# Substitutions in a minibinder against a DUF1828 protein

The target was a DUF1828 domain-containing protein from Planctomycetota.

Target sequence: MSNTQTQFIRLVDDLIENVKTWAEPVGWTTKLYPKRMRASDRSIFEISALYLQKGPTRVLLDPVAYDVPGADAAVDLYLMPTYEDLASLYFRENQWMIHYSFSDDTLAESFNEPDTLSLDEKSLVRVLDSIAAHATPSV

Starting binder sequence: MLTARERAFLDAIRAFRRLRRRYREGDLERAAREFRRLFARLSEEDRELFIRKMTGLHPGPEQEETEAILRLVLN

This is the structural model for those sequences.
Amino acid sequence: MSNTQTQFIRLVDDLIENVKTWAEPVGWTTKLYPKRMRASDRSIFEISALYLQKGPTRVLLDPVAYDVPGADAAVDLYLMPTYEDLASLYFRENQWMIHYSFSDDTLAESFNEPDTLSLDEKSLVRVLDSIAAHATPSV
Amino acid sequence: MLTARERAFLDAIRAFRRLRRRYREGDLERAAREFRRLFARLSEEDRELFIRKMTGLHPGPEQEETEAILRLVLN
């Protein structure tokens, strides 16, 4: 198992632990979801993803890539069941960053935009609240 | 601070995720134009890296879908 692969698994496990700690007190139920990915040597490895549920809103935290330019790890937040990609999480410079984007044409499509934040309790909860509002708009 | 290379790579990843969603919904024209624009900003080396990473990391049906989308929009 490569050093970057081992780091990726640990980074995602640490992210999941933090996300659970931040989201559960504000009403999200969480459940681990194992998935398989392929390493550069073509071997298959297991990594955790996370389901989050609050009322009718279901979100999948899904590890998608590692060891790419700009990110040691890349993880998506999908609105389920349609897999709508509403936020991206990237580990770089020894911290997680969160970049969110919705179907609004005015949202940033570049990591130069001001809607990329350091990931912490406040930014995660804000993004989850925005996803829930997006999923259940007012009538 | 992201370098220009890093920004271009992450922007291409984001654009590809939007493209994949639109492909599943059957309405990909705008997302494909956006993806092609951002993908063209990558160096030849990084375009090859992008294809290798995006097709290589997720075995089975997801790999096949990624390959199909890239073939459709880059050819």

All structures here were computed, and each outcome reflects a predicted interface score rather than a measured affinity.

## The binder's first helix

The first mutant was Leu10Val. In the parent sequence, meaning the best design at the time, Leu10 projected from helix 1 onto the target's Gly70, Tyr90 and Phe111. Predicted affinity fell sharply, and the model could no longer place the binder reliably. Valine is still hydrophobic, but it is shorter and less comfortable in a helix, so it probably fitted this aromatic patch poorly.

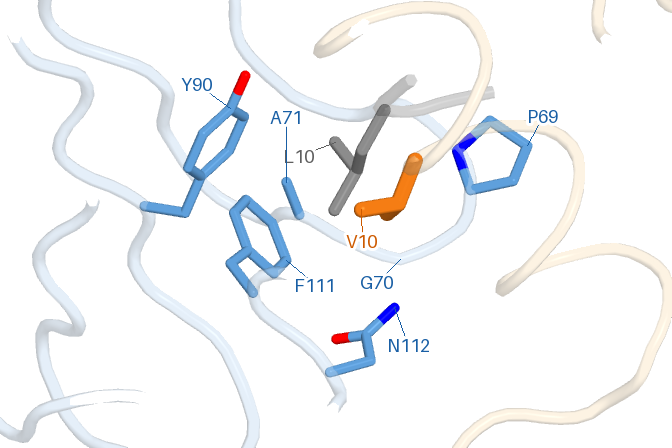
Leu10Val near target Gly70, Tyr90 and Phe111, with the old side chain in gray, the new one in orange and the target's residues in blue. Dashes in these pictures mark polar contacts in a single prediction; only those that persist from model to model count as bonds in the text.

Arg14Asn, a turn further along, replaced an arginine that hydrogen-bonded to target His99 and lay against both that ring and target Phe111. The substitution was predicted to be harmful. Asn14 kept the Phe111 contact and bonded to target Ser88, but it lost His99, suggesting that the arginine's reach was useful.

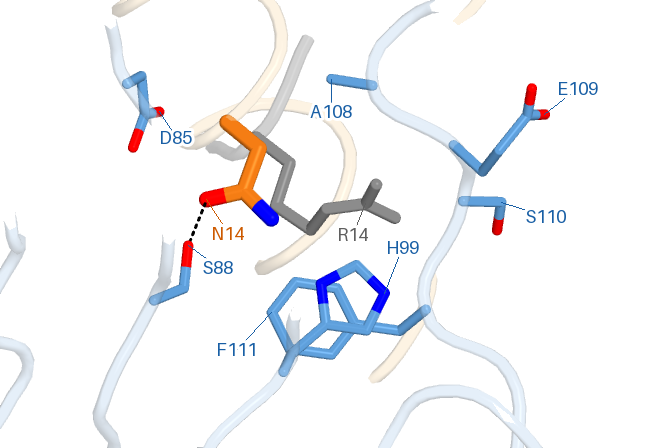
Arg14Asn with target Ser88, His99 and Phe111.

Glu6Trp replaced a glutamate that lay against target Pro69 and Gly70 and formed a salt bridge with target Arg92. This mutant was inferior by the score. The indole rested on the target's Gly70, Tyr90, Arg92 and Met97, but the binder shifted, its Leu10 left Gly70, and its Asp11 approached the like charge of target Asp115. The added surface apparently did not repay the lost salt bridge and disturbed packing.

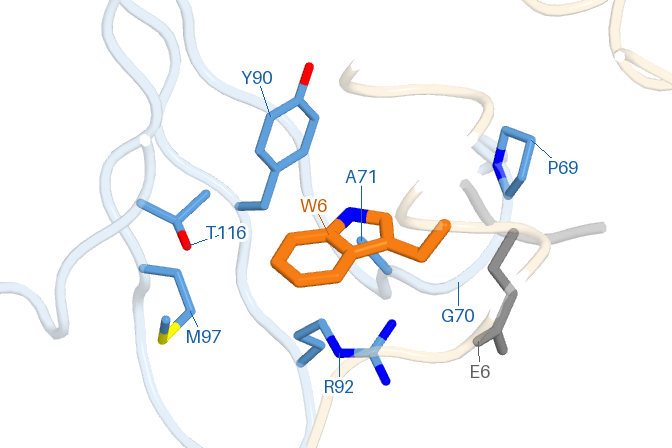
Glu6Trp beside target Gly70, Tyr90, Arg92 and Met97.

Leu10Asn put an amide in place of the leucine facing target Gly70, Tyr90 and Phe111. By the model, this mutant was far less likely to bind, and no dependable complex emerged. Asparagine branches like leucine, but burying its polar end against aromatic rings would probably cost hydrogen bonds to water with little in return.

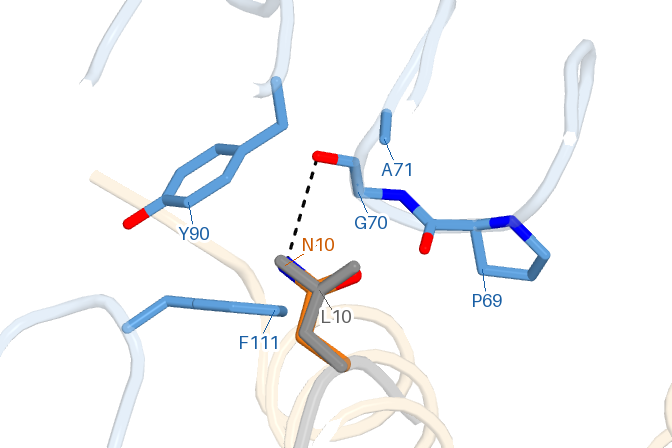
Leu10Asn with target Gly70, Tyr90 and Phe111.

## Across helices 1, 2 and 3

The next mutant was Leu2Trp/Asp46Asn/Leu57Ile. In the parent sequence, Leu2 touched target Arg92 and Phe111, while Asp46 only grazed target Pro69. Leu57, at the end of helix 3, sat on target Met37, Ala65 and Tyr66 and shared a main-chain hydrogen bond with target Arg38. Predicted affinity dropped steeply. The binder's position was too uncertain to read new contacts, and the loss could not be assigned to any one substitution.

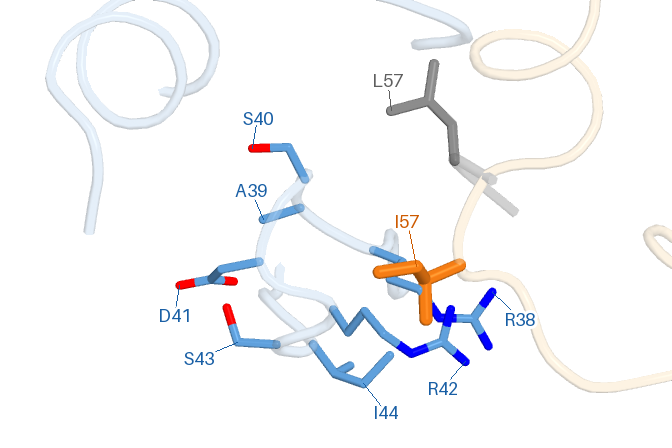
Leu57Ile in the triple mutant, laid onto the parent's pose, near target Arg38, Ser40 and Ile44.

Leu10Phe/Arg21Lys/Arg37Gln changed the leucine on the aromatic patch together with Arg21, which touched target Glu84 and paired with target Asp85, and Arg37, which had no lasting target contact. The combination was predicted to be very harmful. Phe10 met target Gly70, Ala71 and Tyr90 but not Phe111, Lys21 formed a salt bridge with Glu84, and the whole binder moved. The ring may have been too bulky for the leucine's place, although its effect was not isolated.

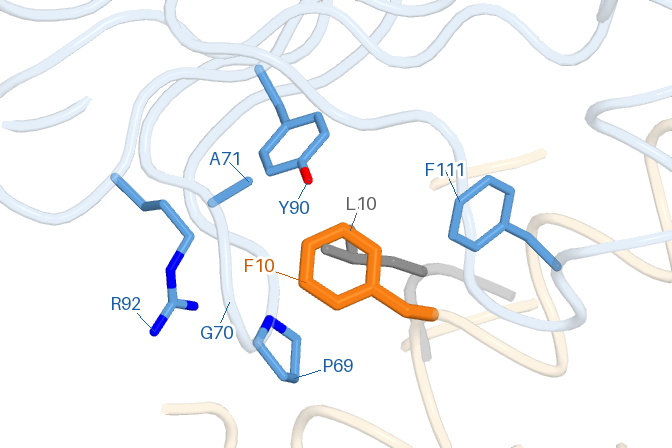
Leu10Phe with target Gly70, Ala71, Tyr90 and Phe111.

Glu6Trp/Arg14Tyr/Glu34His replaced the binder's partners for target Arg92 and His99, along with a helix 2 glutamate that made no consistent contact. It was greatly inferior by the score, and the model found no convincing way to dock it. Glu6Trp had already been unfavorable alone, and changing a second polar contact on the same helix may have compounded the damage.

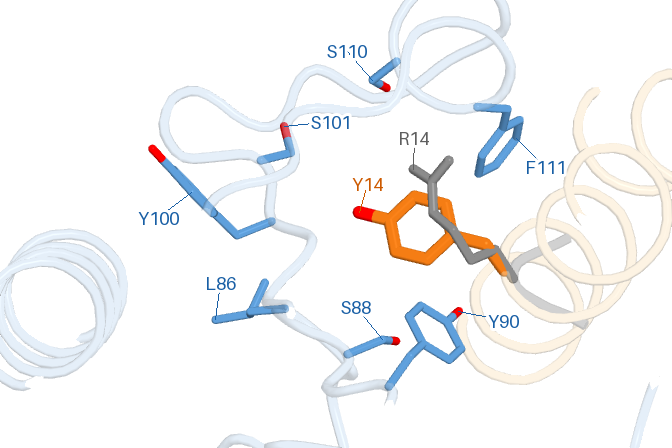
Arg14Tyr in the triple mutant, near target Ser88, Tyr90 and Phe111.

In Glu6Ser/Arg14Phe/Arg21Lys, the three old side chains had bonded to target Arg92, His99 and Asp85, respectively. Again predicted affinity fell a long way, leaving no trustworthy arrangement to inspect. Helix 1 perhaps needed these polar links to hold its register, but their separate contributions could not be resolved.

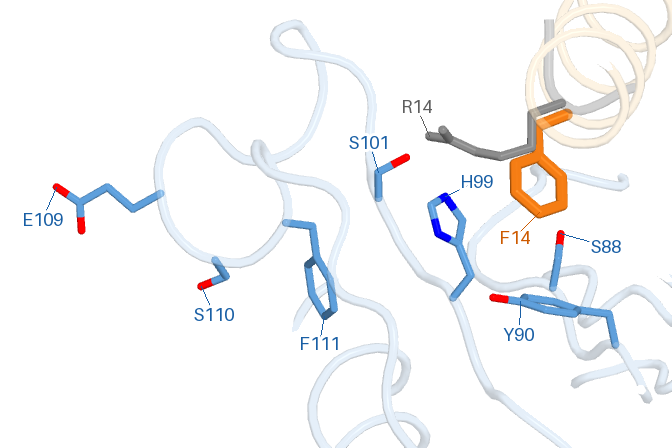
Arg14Phe with target Tyr90, His99 and Phe111.

Arg14Tyr was then made alone, removing the arginine that touched target His99 and Phe111. This mutant was less likely to bind, by the model, though the loss was smaller than in the triple that contained it. Tyr14 leaned on target Ser88 and His99 without the hydrogen bond or the Phe111 contact. Like asparagine, tyrosine seemed to reproduce only part of what the long, flexible arginine did.

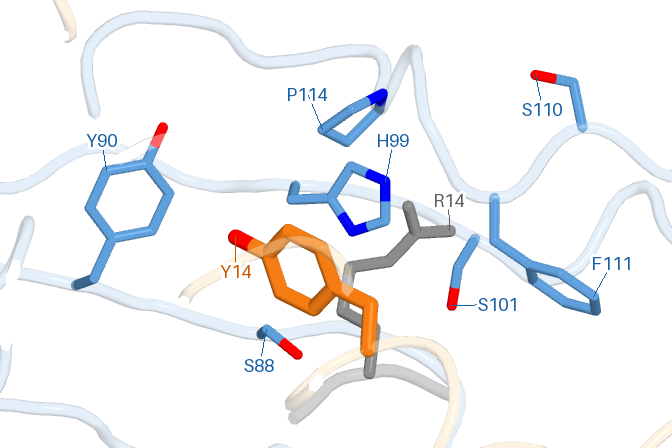
Arg14Tyr beside target Ser88, His99 and Phe111.

## Helix 3 and the strands around target Met37 and Tyr66

Leu57Trp enlarged the residue lying on target Met37, Ala65 and Tyr66. Predicted affinity fell. Trp57 retained those contacts and the main-chain bond to target Arg38, and even reached target Val68. However, the binder's Lys53 exchanged its hydrogen bond to the Tyr66 backbone for a salt bridge with target Asp67, so the indole may have gained surface by crowding a useful neighbor.

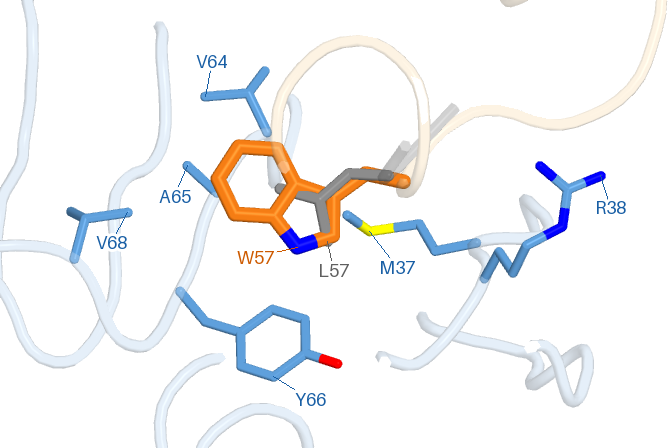
Leu57Trp against target Met37, Ala65, Tyr66 and Val68.

Lys53Asp reversed the charge of that lysine, which in the parent sequence lay across target Val68 and bonded to the backbone of target Tyr66. The model judged it severely harmful and gave no reliable placement. Aspartate cannot donate a hydrogen bond to a carbonyl, has little aliphatic length for packing, and might also have been repelled by target Asp67.

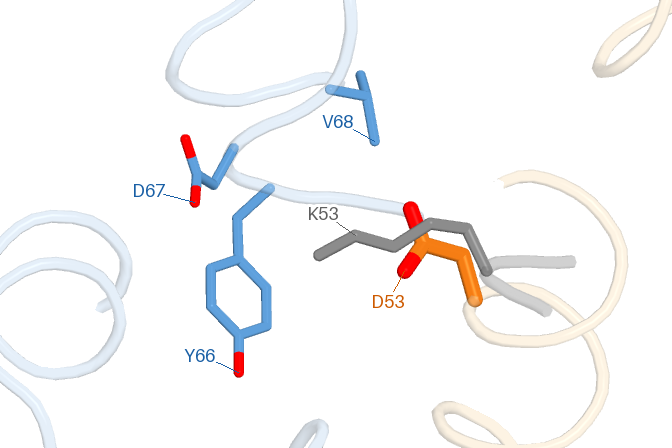
Lys53Asp near target Tyr66, Asp67 and Val68.

Leu57Ile, now on its own, moved the branch point of the side chain covering target Met37, Ala65 and Tyr66. The result was inferior by the score. Ile57 merely brushed target Arg36, Met37 and Arg38, and the binder's His58 lost both its Met37 contact and its bond to the backbone of target Val64. A few new contacts elsewhere did not compensate. Leucine's shape, beyond its hydrophobicity, appeared to matter here.

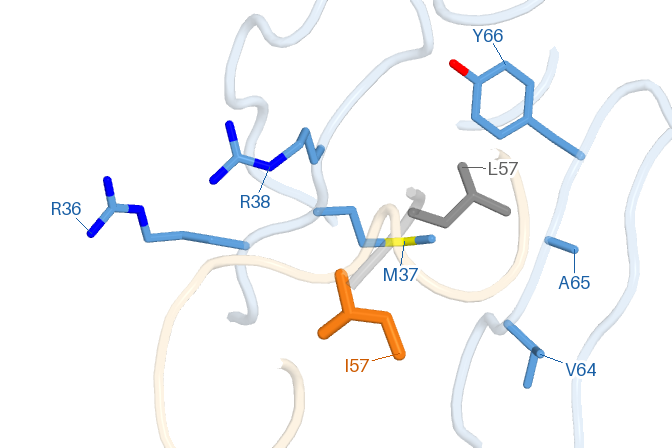
Leu57Ile with target Met37, Arg38, Ala65 and Tyr66.

## Helix 1 over target Asp76

Arg17Thr shortened an arginine that formed a salt bridge with target Asp76, hydrogen-bonded to target Ser88 and touched target Asp85. Predicted affinity rose substantially, and this mutant became the parent sequence. Thr17 hydrogen-bonded to Asp76 and nestled against it and target Leu86. Its neighbors rearranged too: Arg18 reached Leu86, Arg20 gave up a bond to target Tyr78, and Arg21 left target Glu84 and Asp85 to lie on Tyr78. The smaller residue probably let the helix settle more snugly on the sheet, which seemed to be worth more than the salt bridges it gave up.

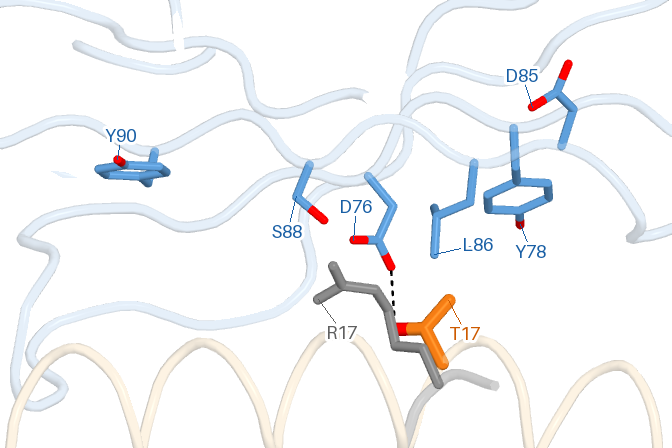
Arg17Thr with target Asp76, Tyr78, Asp85 and Leu86.

## Helix 4 and the rim of the interface

Leu70Phe, made on the Thr17 background, altered a helix 4 residue with no persistent target contact. It was predicted to be harmless but no help, and was not kept. Phe70 also stayed clear of the target, which presumably explains the indifference.

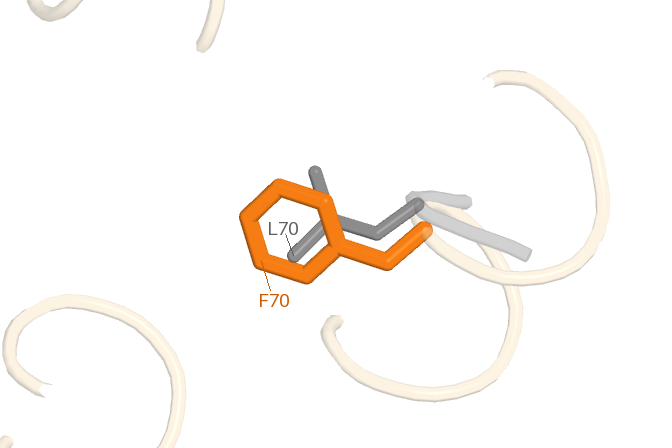
Leu70Phe, with no target residue close enough to be drawn.

Pro61Lys changed another helix 4 residue that did not engage the target. Predicted affinity stayed about level, and the parent sequence was retained. The lysine found no steady partner for its charge on the target.

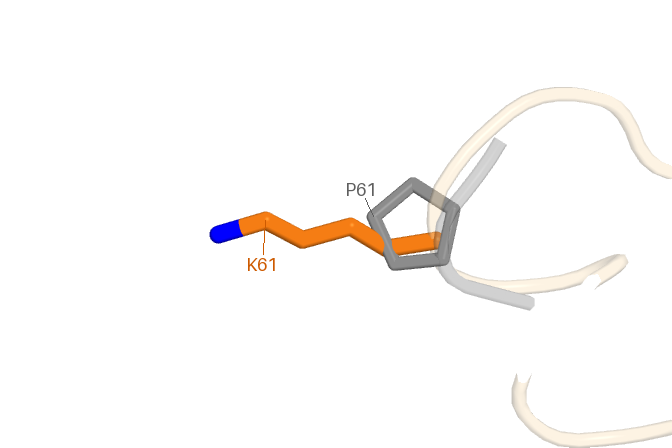
Pro61Lys, with no target residue within drawing range.

Met1Gly/Arg22Ala/Pro61Lys combined that substitution with two at the rim. The backbone of Met1 had bonded to target Arg92, and Arg22 had made glancing contact with target Glu84. This mutant was superior by the score, so all three substitutions were carried forward. Gly1 only skimmed Arg92, Ala22 rested on target Tyr83, and Lys61 remained free. The binder's Arg21 also gained hydrogen bonds to the backbone of target Pro81 and Thr82. A small residue at 22 may have let the helix approach this loop, but its effect was never separated from that of the other changes.

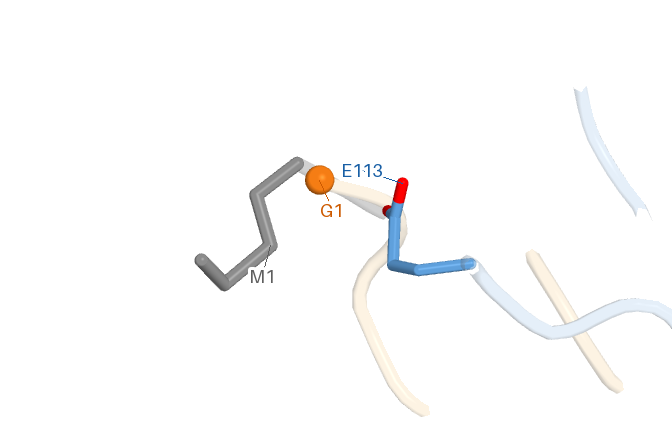
Met1Gly near target Glu113.

## Both ends of the binding face

Leu2Phe/Glu25Gln/Leu57Gln was built on the new parent sequence, where Leu2 touched target Tyr90 and Arg92, Glu25 lay at the fringe of target Pro81 and Tyr83, and Leu57 still covered target Met37, Ala65 and Tyr66. Binding became less likely, by the model. Phe2 kept only Arg92, and Gln25 settled on Tyr83. Gln57 held the main-chain bond to target Arg38 and added one to the Tyr66 backbone, but left Met37 and Ala65. Lost nonpolar packing at 2, 57 or both was a plausible cause.

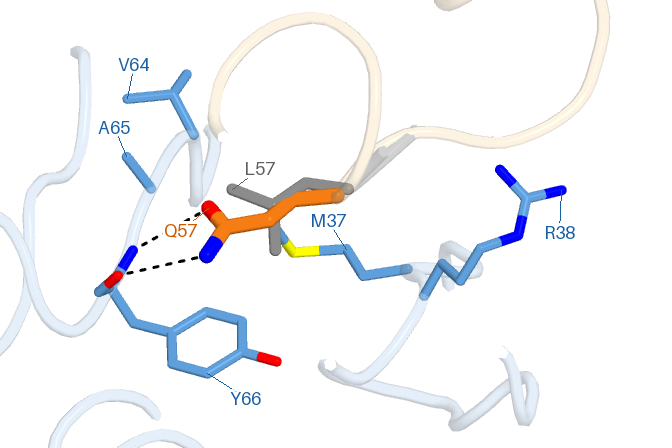
Leu57Gln with target Met37, Arg38, Ala65 and Tyr66.

Leu2Phe/Leu57Gln/His58Ser repeated two of those substitutions and also replaced His58, which lay on target Met37 and Val64 and bonded to the Val64 backbone. This set too was predicted to be harmful. Phe2 and Gln57 behaved as before, Ser58 offered just a backbone hydrogen bond to target Arg38, and the binder's Pro59 came away from target Ile44. The patch around Met37 was probably left poorly covered, though no single substitution could be blamed.

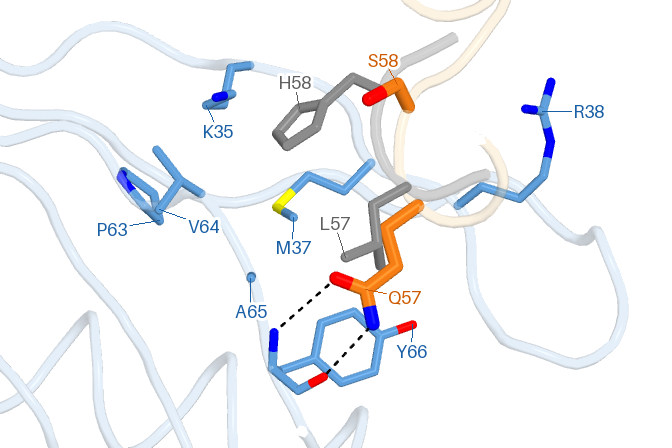
Leu57Gln and His58Ser near target Met37, Arg38, Val64 and Tyr66.

## The surface around target Leu86

In Arg14Gln/Ala22Val/Glu34Asp, the old Arg14 had been resting on target Leu86 and His99, Ala22 on target Tyr83, and Glu34 very lightly on target Leu107. Predicted affinity fell heavily. Gln14 kept Leu86 and bonded to target Ser88 but lost His99, much as asparagine had. Val22 left Tyr83 and scarcely reached target Thr82, while Asp34 lay against Leu107. The binder's Thr17 also lost Leu86, and its Arg21 lost bonds to the backbone of target Leu79 and Pro81. Together, the substitutions seemed to unseat this stretch of helix 1.

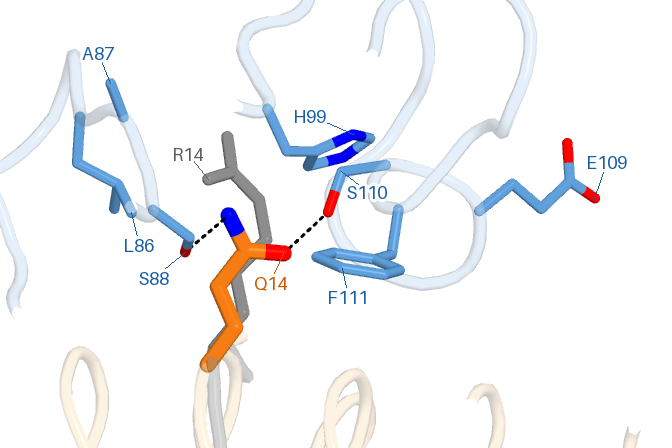
Arg14Gln with target Leu86, Ser88 and His99.

## The whole interface

The best design of the run was Met1Gly/Arg17Thr/Arg22Ala/Pro61Lys. It was far superior to the starting binder by the score, and its interface was predicted with confidence.

Final binder sequence: GLTARERAFLDAIRAFTRLRRAYREGDLERAAREFRRLFARLSEEDRELFIRKMTGLHPGKEQEETEAILRLVLN

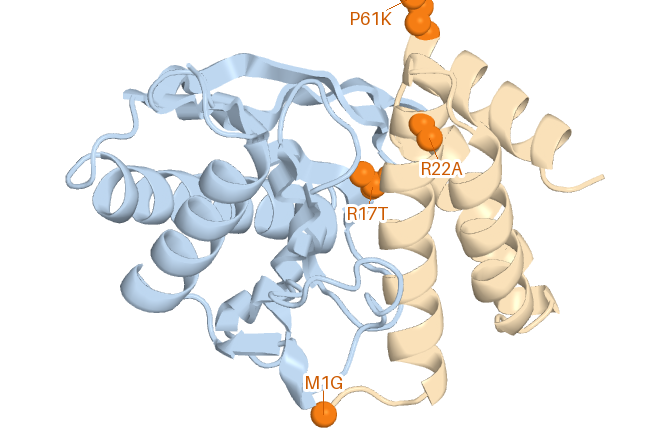
The final complex, with the target in pale blue, the binder in pale orange and the side chains that differ from the start as orange spheres.

The predictions favored a binder with two well-fitted leucines: Leu10 on target Gly70, Tyr90 and Phe111, and Leu57 on target Met37, Ala65 and Tyr66. Every mutant with a beta-branched, polar or aromatic replacement at either position fared worse, although some carried other substitutions too. Around these, the model preferred a glutamate at binder position 6 for target Arg92, a long arginine at 14 reaching target His99, and a lysine rather than an acid at 53, beside the backbone of target Tyr66 and Asp67. The binder's His58 on target Met37 and Val64 also looked worth keeping, though it was never changed alone.

Further along helix 1, the predictions favored small side chains. Threonine at 17, against target Asp76 and Leu86, gave the clearest gain. Alanine at 22 on target Tyr83, with the binder's Arg21 bonding to the adjacent target backbone, was supported less directly. Binder positions 61 and 70 tolerated the changes tried. What the model disfavored was extra bulk at sites already well packed, and the exchange of nonpolar contacts for polar ones.